Editing a helical minibinder against Ferp_0825

The starting design is a 70-residue helical minibinder that lays its first helix across a mostly loop-built surface of the UPF0146 protein Ferp_0825, from Archaeoglobaceae. Every structure and outcome here is computed, and no binding has been measured.

Target sequence: MTKFKALGEYIANNYSGKIVEVGVGSYYEVAEYLKRRGFEVVTIDISPRREETIKDDVLNPRVEIYEGASLIYAIRPPYEIQESIIKLAEKIGCDAIIVPLKSEVVEGGKLTTYRGVSFYVFRR

Starting design: MEELFEMFYVLLAQLIKYENHPKMFRNLKKKAQEVYDKIKDDPEFKKFVEEMSEEDKEIYNEGMALFLSN

Co-folded model of the target and the binder:
């Protein structure tokens, strides 16, 4: 599961400070890369698999967790929570990045391709 | 076809994550079923599963158990 290394590189080149990953599941490679690059990284999941991951449901978020973030990103989130992620980023005043399933289109985002990885960027 | 194999794997991982969220679980299971019906008889799908890491296989097996349950 190393195919999202390019996403980590894109984030490191374009953002600074606090970065939040929603729906991290068991795939920490991107968050760990960003931590090694010196970012403050917060990982979020409705069902955390690590002690450092904060339990939160983005359909009903505890907004204070996300305050100060420069970016909220999610890797292959369920379709049903994508709008909630985007709205949360709007409320925080930061960008959002959604990496879709290959066949999904995420409306309102700018489709961006970086080193073979495609994702949607929502700017604030 | 490999994108459908990957899509199914991701949907299984999501079933695990949302197993205690009834509406999300039902929707994810329905979508997983639609993908599975397209790939279940593809011999390359069996190979895709066999080539998974041990960590990914555990997720796959756990998700399959939920997918196959009523």
């Amino acid at each position: 599961m190393t195919k999202f290394k390019a996403l980590g590189e894109y984030i490191a080149n374009n953002y600074s400070g606090k970065i939040v990953e929603v729906g991290v599941g068991s795939y920490y490679e991107v968050a760990e890369y960003l931590k090694r690059r010196g970012f403050e990284v917060v990982t979020i999941d409705i069902s955390p698999r690590r002690e450092e991951t904060i339990k939160d449901d983005v359909l009903n978020p505890r907004v204070e967790i996300y305050e100060g973030a420069s970016l909220i990103y999610a890797i292959r989130p369920p379709y049903e929570i994508q709008e909630s992620i985007i709205k949360l980023a709007e409320k925080i005043g930061c960008d959002a990045i959604i990496v879709p399933l290959k066949s999904e289109v995420v409306e309102g985002g700018k489709l961006t391709t970086y080193r073979g990885v495609s994702f949607y960027v929502f700017r604030r | 076809m490999e994108e459908l194999f990957e899509m199914f794997y991701v949907l299984l991982a999501q079933l695990i994550k949302y197993e205690n969220h009834p509406k999300m679980f039902r929707n994810l299971k329905k979508k997983a079923q639609e993908v599975y019906d397209k790939i279940k008889d593809d011999p390359e799908f069996k190979k895709f599963v066999e080539e998974m890491s041990e960590e990914d296989k555990e997720i796959y097996n756990e998700g399959m158990a939920l997918f196959l349950s009523n």

At one end of that helix, binder Glu3 rests against target Lys102, and binder Glu6 forms salt bridges with target Lys3 and Arg76. Binder Met7 and Val10 lean on target Leu101, with Val10 also reaching target Arg76. Binder Gln14 hydrogen bonds to the backbone of that arginine and sits against target Pro78. Further along, binder Lys17 pairs with target Asp45, touches Ile46 and hydrogen bonds to the Gly23 backbone, while binder Tyr18 lies against target Ile46 and Pro78. From helix 2, binder Met24 meets target Pro78 and Glu80.

All edits are to the binder, and each step is compared with the working design, meaning the best one so far.

Step 1 changes Glu3 to Leu, Tyr18 to Trp and Lys31 to Tyr, and the result underperforms in silico. No reliable pose emerges, so the new contacts are unknown. The edits remove an acid beside target Lys102, enlarge the ring against target Ile46 and Pro78, and replace a helix 2 lysine that has no steady partner. Their effects cannot be separated.

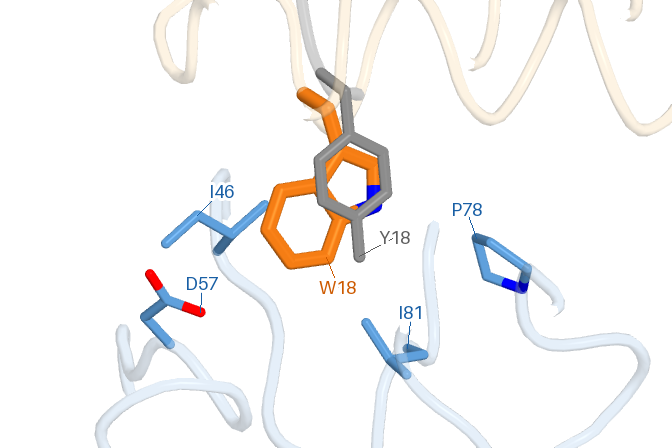
Tyr18 to Trp near target Ile46, Asp57, Pro78 and Ile81, with the old side chain gray, the new one orange and target residues blue. Throughout, dashed lines are the polar contacts of just the one model drawn; the text goes by what most predictions agree on, which may be fewer bonds.

Step 2, Met7 to Glu, is predicted to be advantageous. Where methionine only leans on target Leu101, glutamate keeps that contact, reaches target Arg76 and Lys102, and hydrogen bonds to the Lys102 backbone. An acid plausibly suits these basic surroundings. Elsewhere, binder Glu3 pairs with target Lys3, binder Asn27 hydrogen bonds to target Glu80, and binder Leu28 settles against target Pro78, although Val10 loses target Leu101 and Lys17 loses its bond to target Gly23. Glu7 enters the working design.

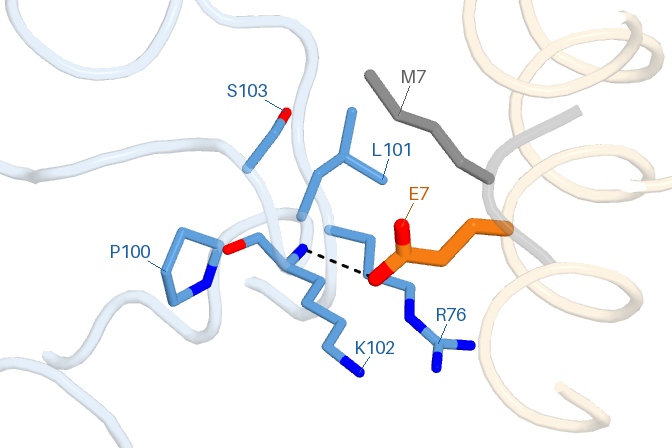
Met7 to Glu beside target Arg76, Leu101 and Lys102.

Step 3 combines Tyr18 to His, Leu28 to Phe and Lys31 to Ile. It underperforms badly in silico, and the binder cannot be placed with confidence. Binder residues 18 and 28 both border target Pro78, so shrinking one and enlarging the other may spoil the fit. Isoleucine also cannot keep the salt bridge that binder Lys31 now makes with target Glu104.

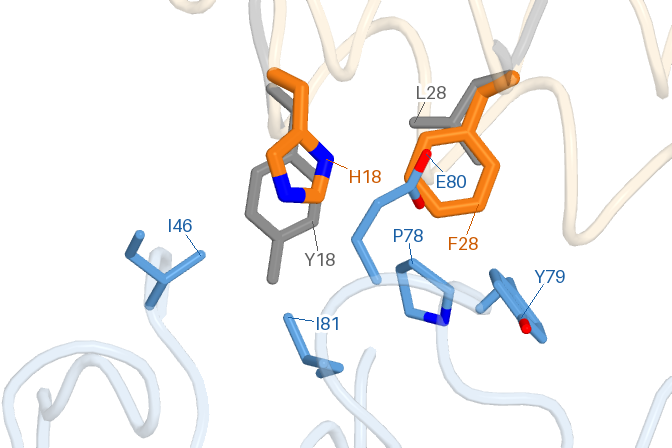
Tyr18 to His and Leu28 to Phe, laid onto the earlier pose, near target Ile46, Pro78, Glu80 and Ile81.

In step 4, His21 to Met with Ile59 to Leu is predicted to be damaging. The histidine, in the loop after helix 1, only grazes target Leu59, and methionine merely brushes target Ile46, Asp57 and Leu59. In helix 4, binder Ile59 sits against target Arg49, a contact that fades with leucine. Binder Glu3 gains a salt bridge with target Lys102, but neither new side chain finds a firm seat.

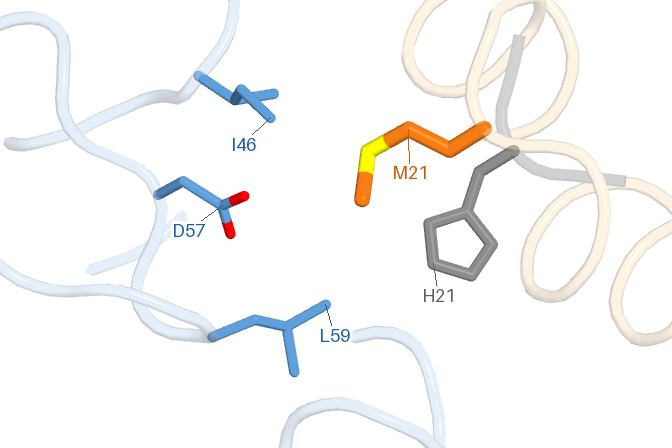
His21 to Met near target Ile46, Asp57 and Leu59.

Step 5 makes Glu3 to Tyr, Glu6 to Asp and Glu7 to Leu, and is predicted to be severely damaging, with no dependable pose. These glutamates face target Lys3, Arg76 and Lys102. Removing two charges and shortening the remaining acid probably undermines the match to this basic patch.

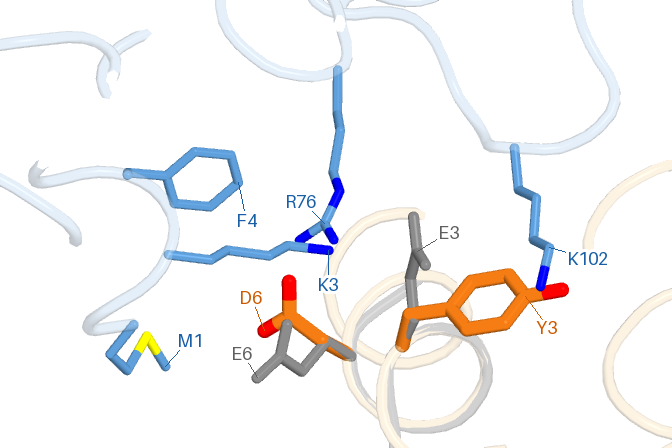
Glu6 to Asp and Glu3 to Tyr, laid onto the earlier pose, near target Lys3, Arg76 and Lys102.

Step 6 pairs Glu7 to Val with Ile59 to Asp and underperforms in silico. The short, nonpolar valine keeps none of glutamate's contacts. Binder Asp59 looks well placed, trading nonpolar contact with target Arg49 for a salt bridge and hydrogen bonding to target Ser26. Other contacts shift both ways, with binder Val10 regaining target Leu101 and binder Asn27 losing target Glu80. The loss at position 7 may outweigh the gains.

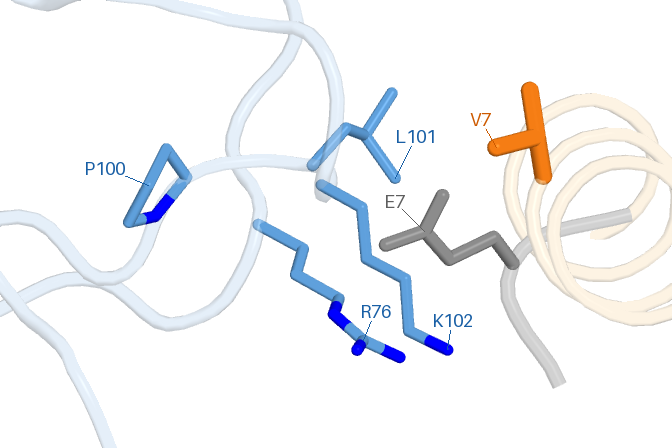
Glu7 to Val near target Arg76, Leu101 and Lys102.

With Gln14 to His and His21 to Tyr, step 7 outperforms the working design in silico. His14 does what glutamine did, bonding to the target Arg76 backbone and resting on target Pro78. The visible change is at binder position 21, where a glancing touch becomes solid contact with target Ile46 and Leu59, plus a hydrogen bond to target Asp57. A ring with a polar tip suits that mixed surface, though neither edit is tested alone. Binder Glu3 also pairs with target Lys102. Both edits are kept.

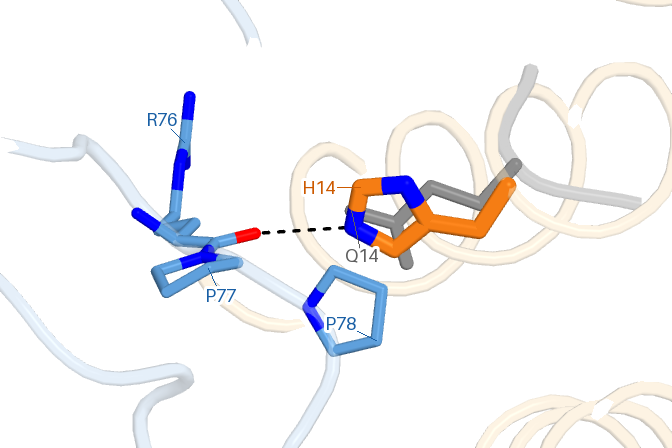
Gln14 to His beside target Arg76, Pro77 and Pro78.

Step 8, Leu28 to Lys with Asp56 to Asn, underperforms by a wide margin in silico. Lys28 stays against target Pro78 and adds a salt bridge with target Glu80, while binder residue 56 just skims target Ser26 either way. However, binder Glu7 loses its hold on target Lys102, and binder Tyr18 loses a contact with target Ile81. The new charge pair may come at the cost of the wider fit.

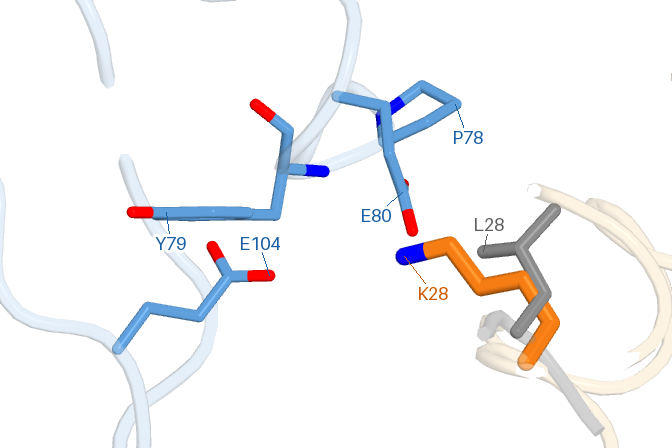
Leu28 to Lys near target Pro78, Glu80 and Glu104.

Step 9 brings Glu7 to Asp, Val10 to Met and Lys17 to Arg, a set predicted to be strongly damaging. Locally, little looks amiss. Asp7 keeps glutamate's contacts and pairs with target Arg76. Arg17 retains target Asp45 and Ile46, and its backbone bonds to target Ser47. Met10 keeps target Arg76 but not Leu101. Yet binder Glu6 loses its bridge to target Arg76, Tyr18 loses target Ile81, and Tyr21 loses target Asp57. Side-chain length apparently matters even when charge is conserved.

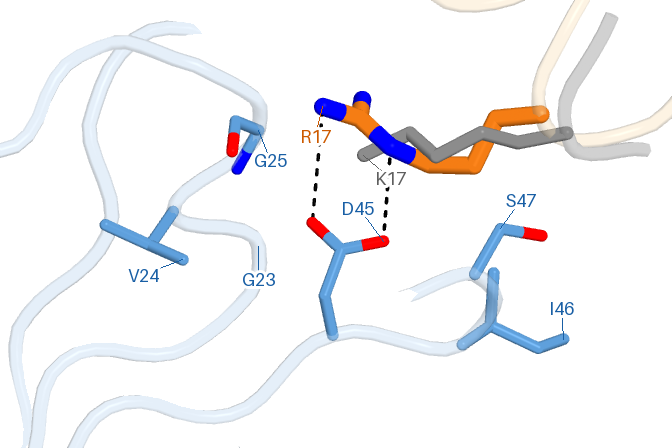
Lys17 to Arg near target Gly23, Asp45, Ile46 and Ser47.

Step 10 changes Glu7 to Lys and Met24 to Asn, and underperforms heavily in silico, leaving the pose uncertain. Lysine puts positive charge beside target Lys102, and the short, polar asparagine is a poor substitute for a methionine spread across target Pro78, Glu80 and Ile81. Either could be responsible.

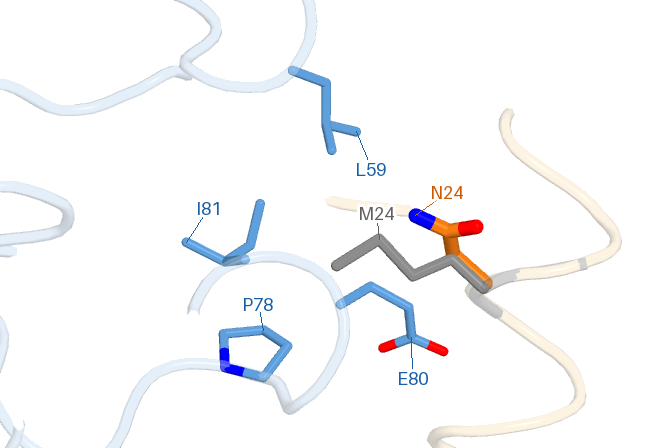
Met24 to Asn, laid onto the earlier pose, near target Leu59, Pro78, Glu80 and Ile81.

Step 11 combines Val35 to Thr, Lys38 to Ile and Met52 to Leu, and is predicted to be advantageous. None of these positions, in helix 2 and a later loop, contacts the target steadily before or after. Binder Tyr9 and Asp56 do gain hydrogen bonds to target Ser26, perhaps through a shift in the binder's own packing, but the contacts do not reveal which edit helps. All three join the working design.

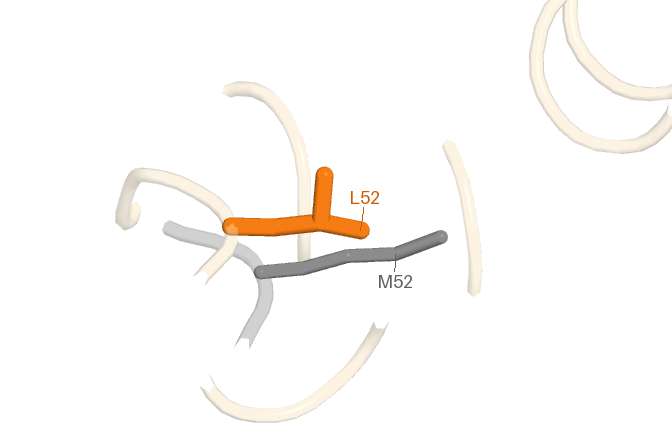
Met52 to Leu, with no target residue close enough to be drawn.

In step 12, Glu2 to Arg with Leu28 to Ile is predicted to be tolerated, leaving the design about level. Binder position 2 has no steady partner either way. Ile28 gives up target Pro78 and only grazes target Glu80, and binder Tyr18 loses target Ile81. New contacts may compensate, including binder His14 with target Pro77 and binder Glu55 with target Arg49. The working design stays unchanged.

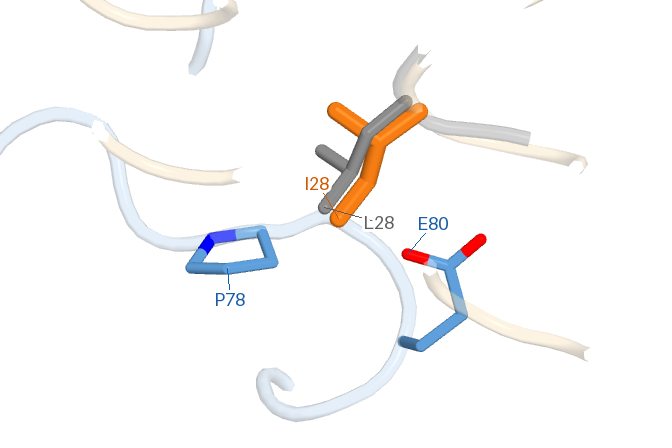
Leu28 to Ile near target Pro78 and Glu80.

Step 13 is Glu7 to Tyr alone, which underperforms in silico. The ring still lies against target Leu101 and Lys102, but the charge and the backbone hydrogen bond are gone. Binder Val10 recovers target Leu101, while binder Tyr9 loses target Ser26. Filling this spot seems insufficient without glutamate's polar chemistry.

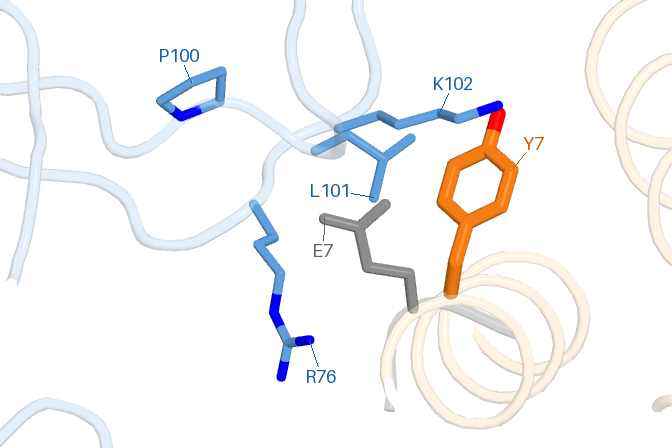
Glu7 to Tyr beside target Arg76, Leu101 and Lys102.

Tyr18 to Trp, by itself in step 14, is predicted to be damaging. Tryptophan touches the same target Ile46, Pro78 and Ile81, but binder Tyr9 and Asp56 both lose their bonds to target Ser26. The larger ring may nudge the binder out of position.

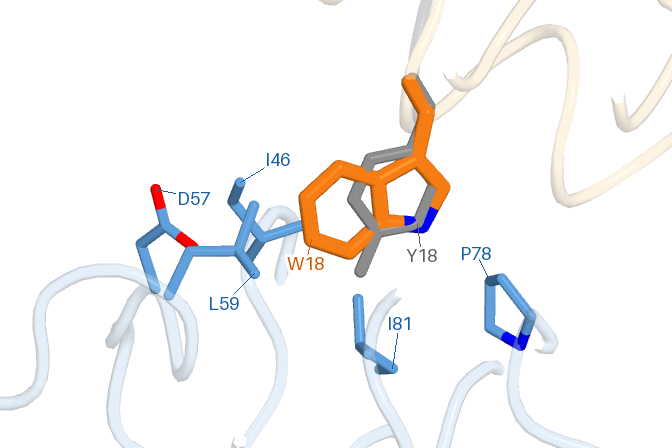
Tyr18 to Trp among target Ile46, Asp57, Leu59, Pro78 and Ile81.

Step 15 joins Glu2 to Arg with His14 to Asp and underperforms sharply in silico, with no trustworthy pose. Arg2 was part of a tolerated pair in step 12, so suspicion falls on Asp14. Aspartate is shorter and normally cannot donate a side-chain hydrogen bond, so it may preserve neither the link to the target Arg76 backbone nor the contact with target Pro78.

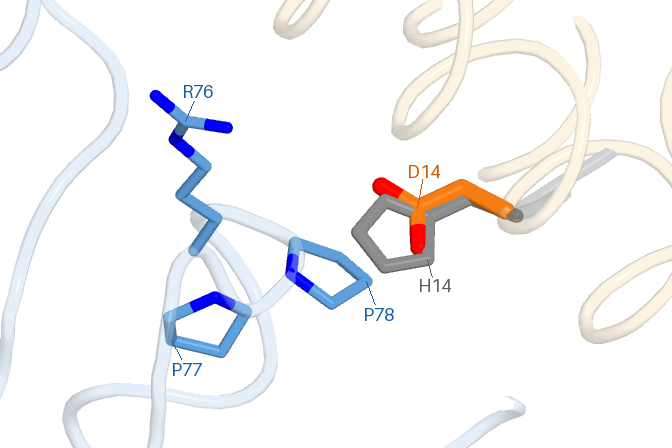
His14 to Asp, laid onto the earlier pose, beside target Arg76, Pro77 and Pro78.

Step 16 makes Lys17 to Ser, Glu19 to Gln and Asn61 to Arg, and is predicted to be damaging. Binder positions 19 and 61 have no steady target contact in either form. Serine forfeits the salt bridge with target Asp45 and the contact with target Ile46, leaving a bond from its backbone to target Ser47. That is the likeliest cause, although contacts shift elsewhere too: binder Lys31 gains target Glu80, while binder Tyr9 loses target Ser26.

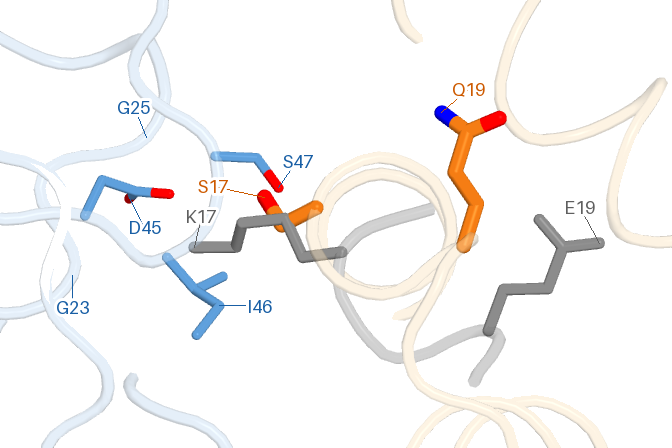
Lys17 to Ser and Glu19 to Gln, with target Asp45, Ile46 and Ser47 in view.

Step 17 combines Glu3 to Pro, Lys17 to Leu and Tyr18 to Gly. The prediction is heavily damaging, and no convincing pose is found. Binder Glu3 is by now only lightly engaged, but leucine cannot pair with target Asp45, and glycine leaves target Ile46, Pro78 and Ile81 without their ring. Proline and glycine may also destabilize helix 1.

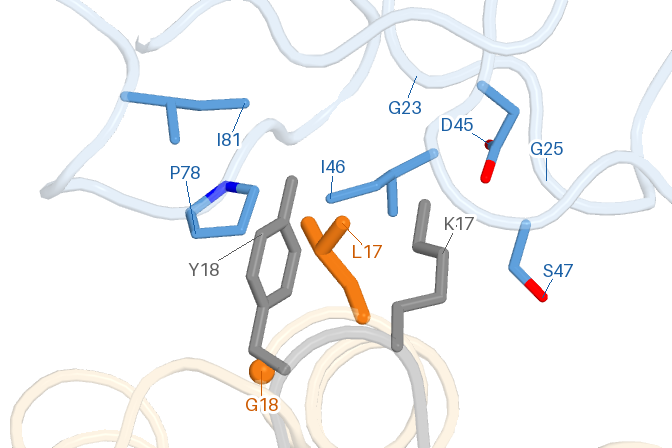
Lys17 to Leu and Tyr18 to Gly, with target Asp45, Ile46, Pro78 and Ile81 in view.

The best design overall comes from step 11 and carries Met7 to Glu, Gln14 to His, His21 to Tyr, Val35 to Thr, Lys38 to Ile and Met52 to Leu. It far outperforms the start in silico, with a confidently predicted interface.

Final design: MEELFEEFYVLLAHLIKYENYPKMFRNLKKKAQETYDIIKDDPEFKKFVEELSEEDKEIYNEGMALFLSN

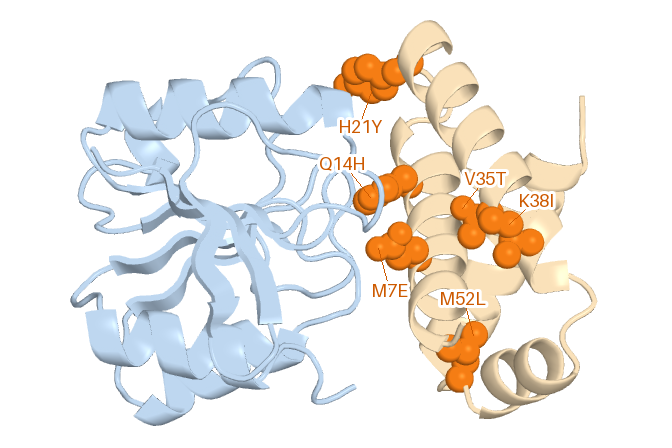
The final complex, with the target pale blue, the binder pale orange and side chains that differ from the start as orange spheres.

Against this target, the predictions favor glutamates at binder positions 6 and 7, facing the basic patch of target Lys3, Arg76 and Lys102. Glu7 has the clearest support, from single edits. They also favor a compact valine at binder position 10, a hydrogen bond donor such as histidine or glutamine at 14 for the target Arg76 backbone, and lysine at 17 for target Asp45. The nonpolar surface of target Ile46, Leu59, Pro78 and Ile81 is well served by binder Tyr18, Tyr21, Met24 and Leu28, with Tyr21 also bonding to target Asp57. Around the rim, binder Tyr9 and Asp56 meet target Ser26, Asn27 meets target Glu80, Lys31 meets target Glu104, and Ile59 meets target Arg49.

The predictions argue against losing the acid at binder position 7 or enlarging Tyr18 to tryptophan. With less certainty, since those edits come in groups, they disfavor an acid at 14, replacing Lys17, and small or charged residues against the nonpolar surface. A new salt bridge is no guarantee of progress when established contacts are lost elsewhere.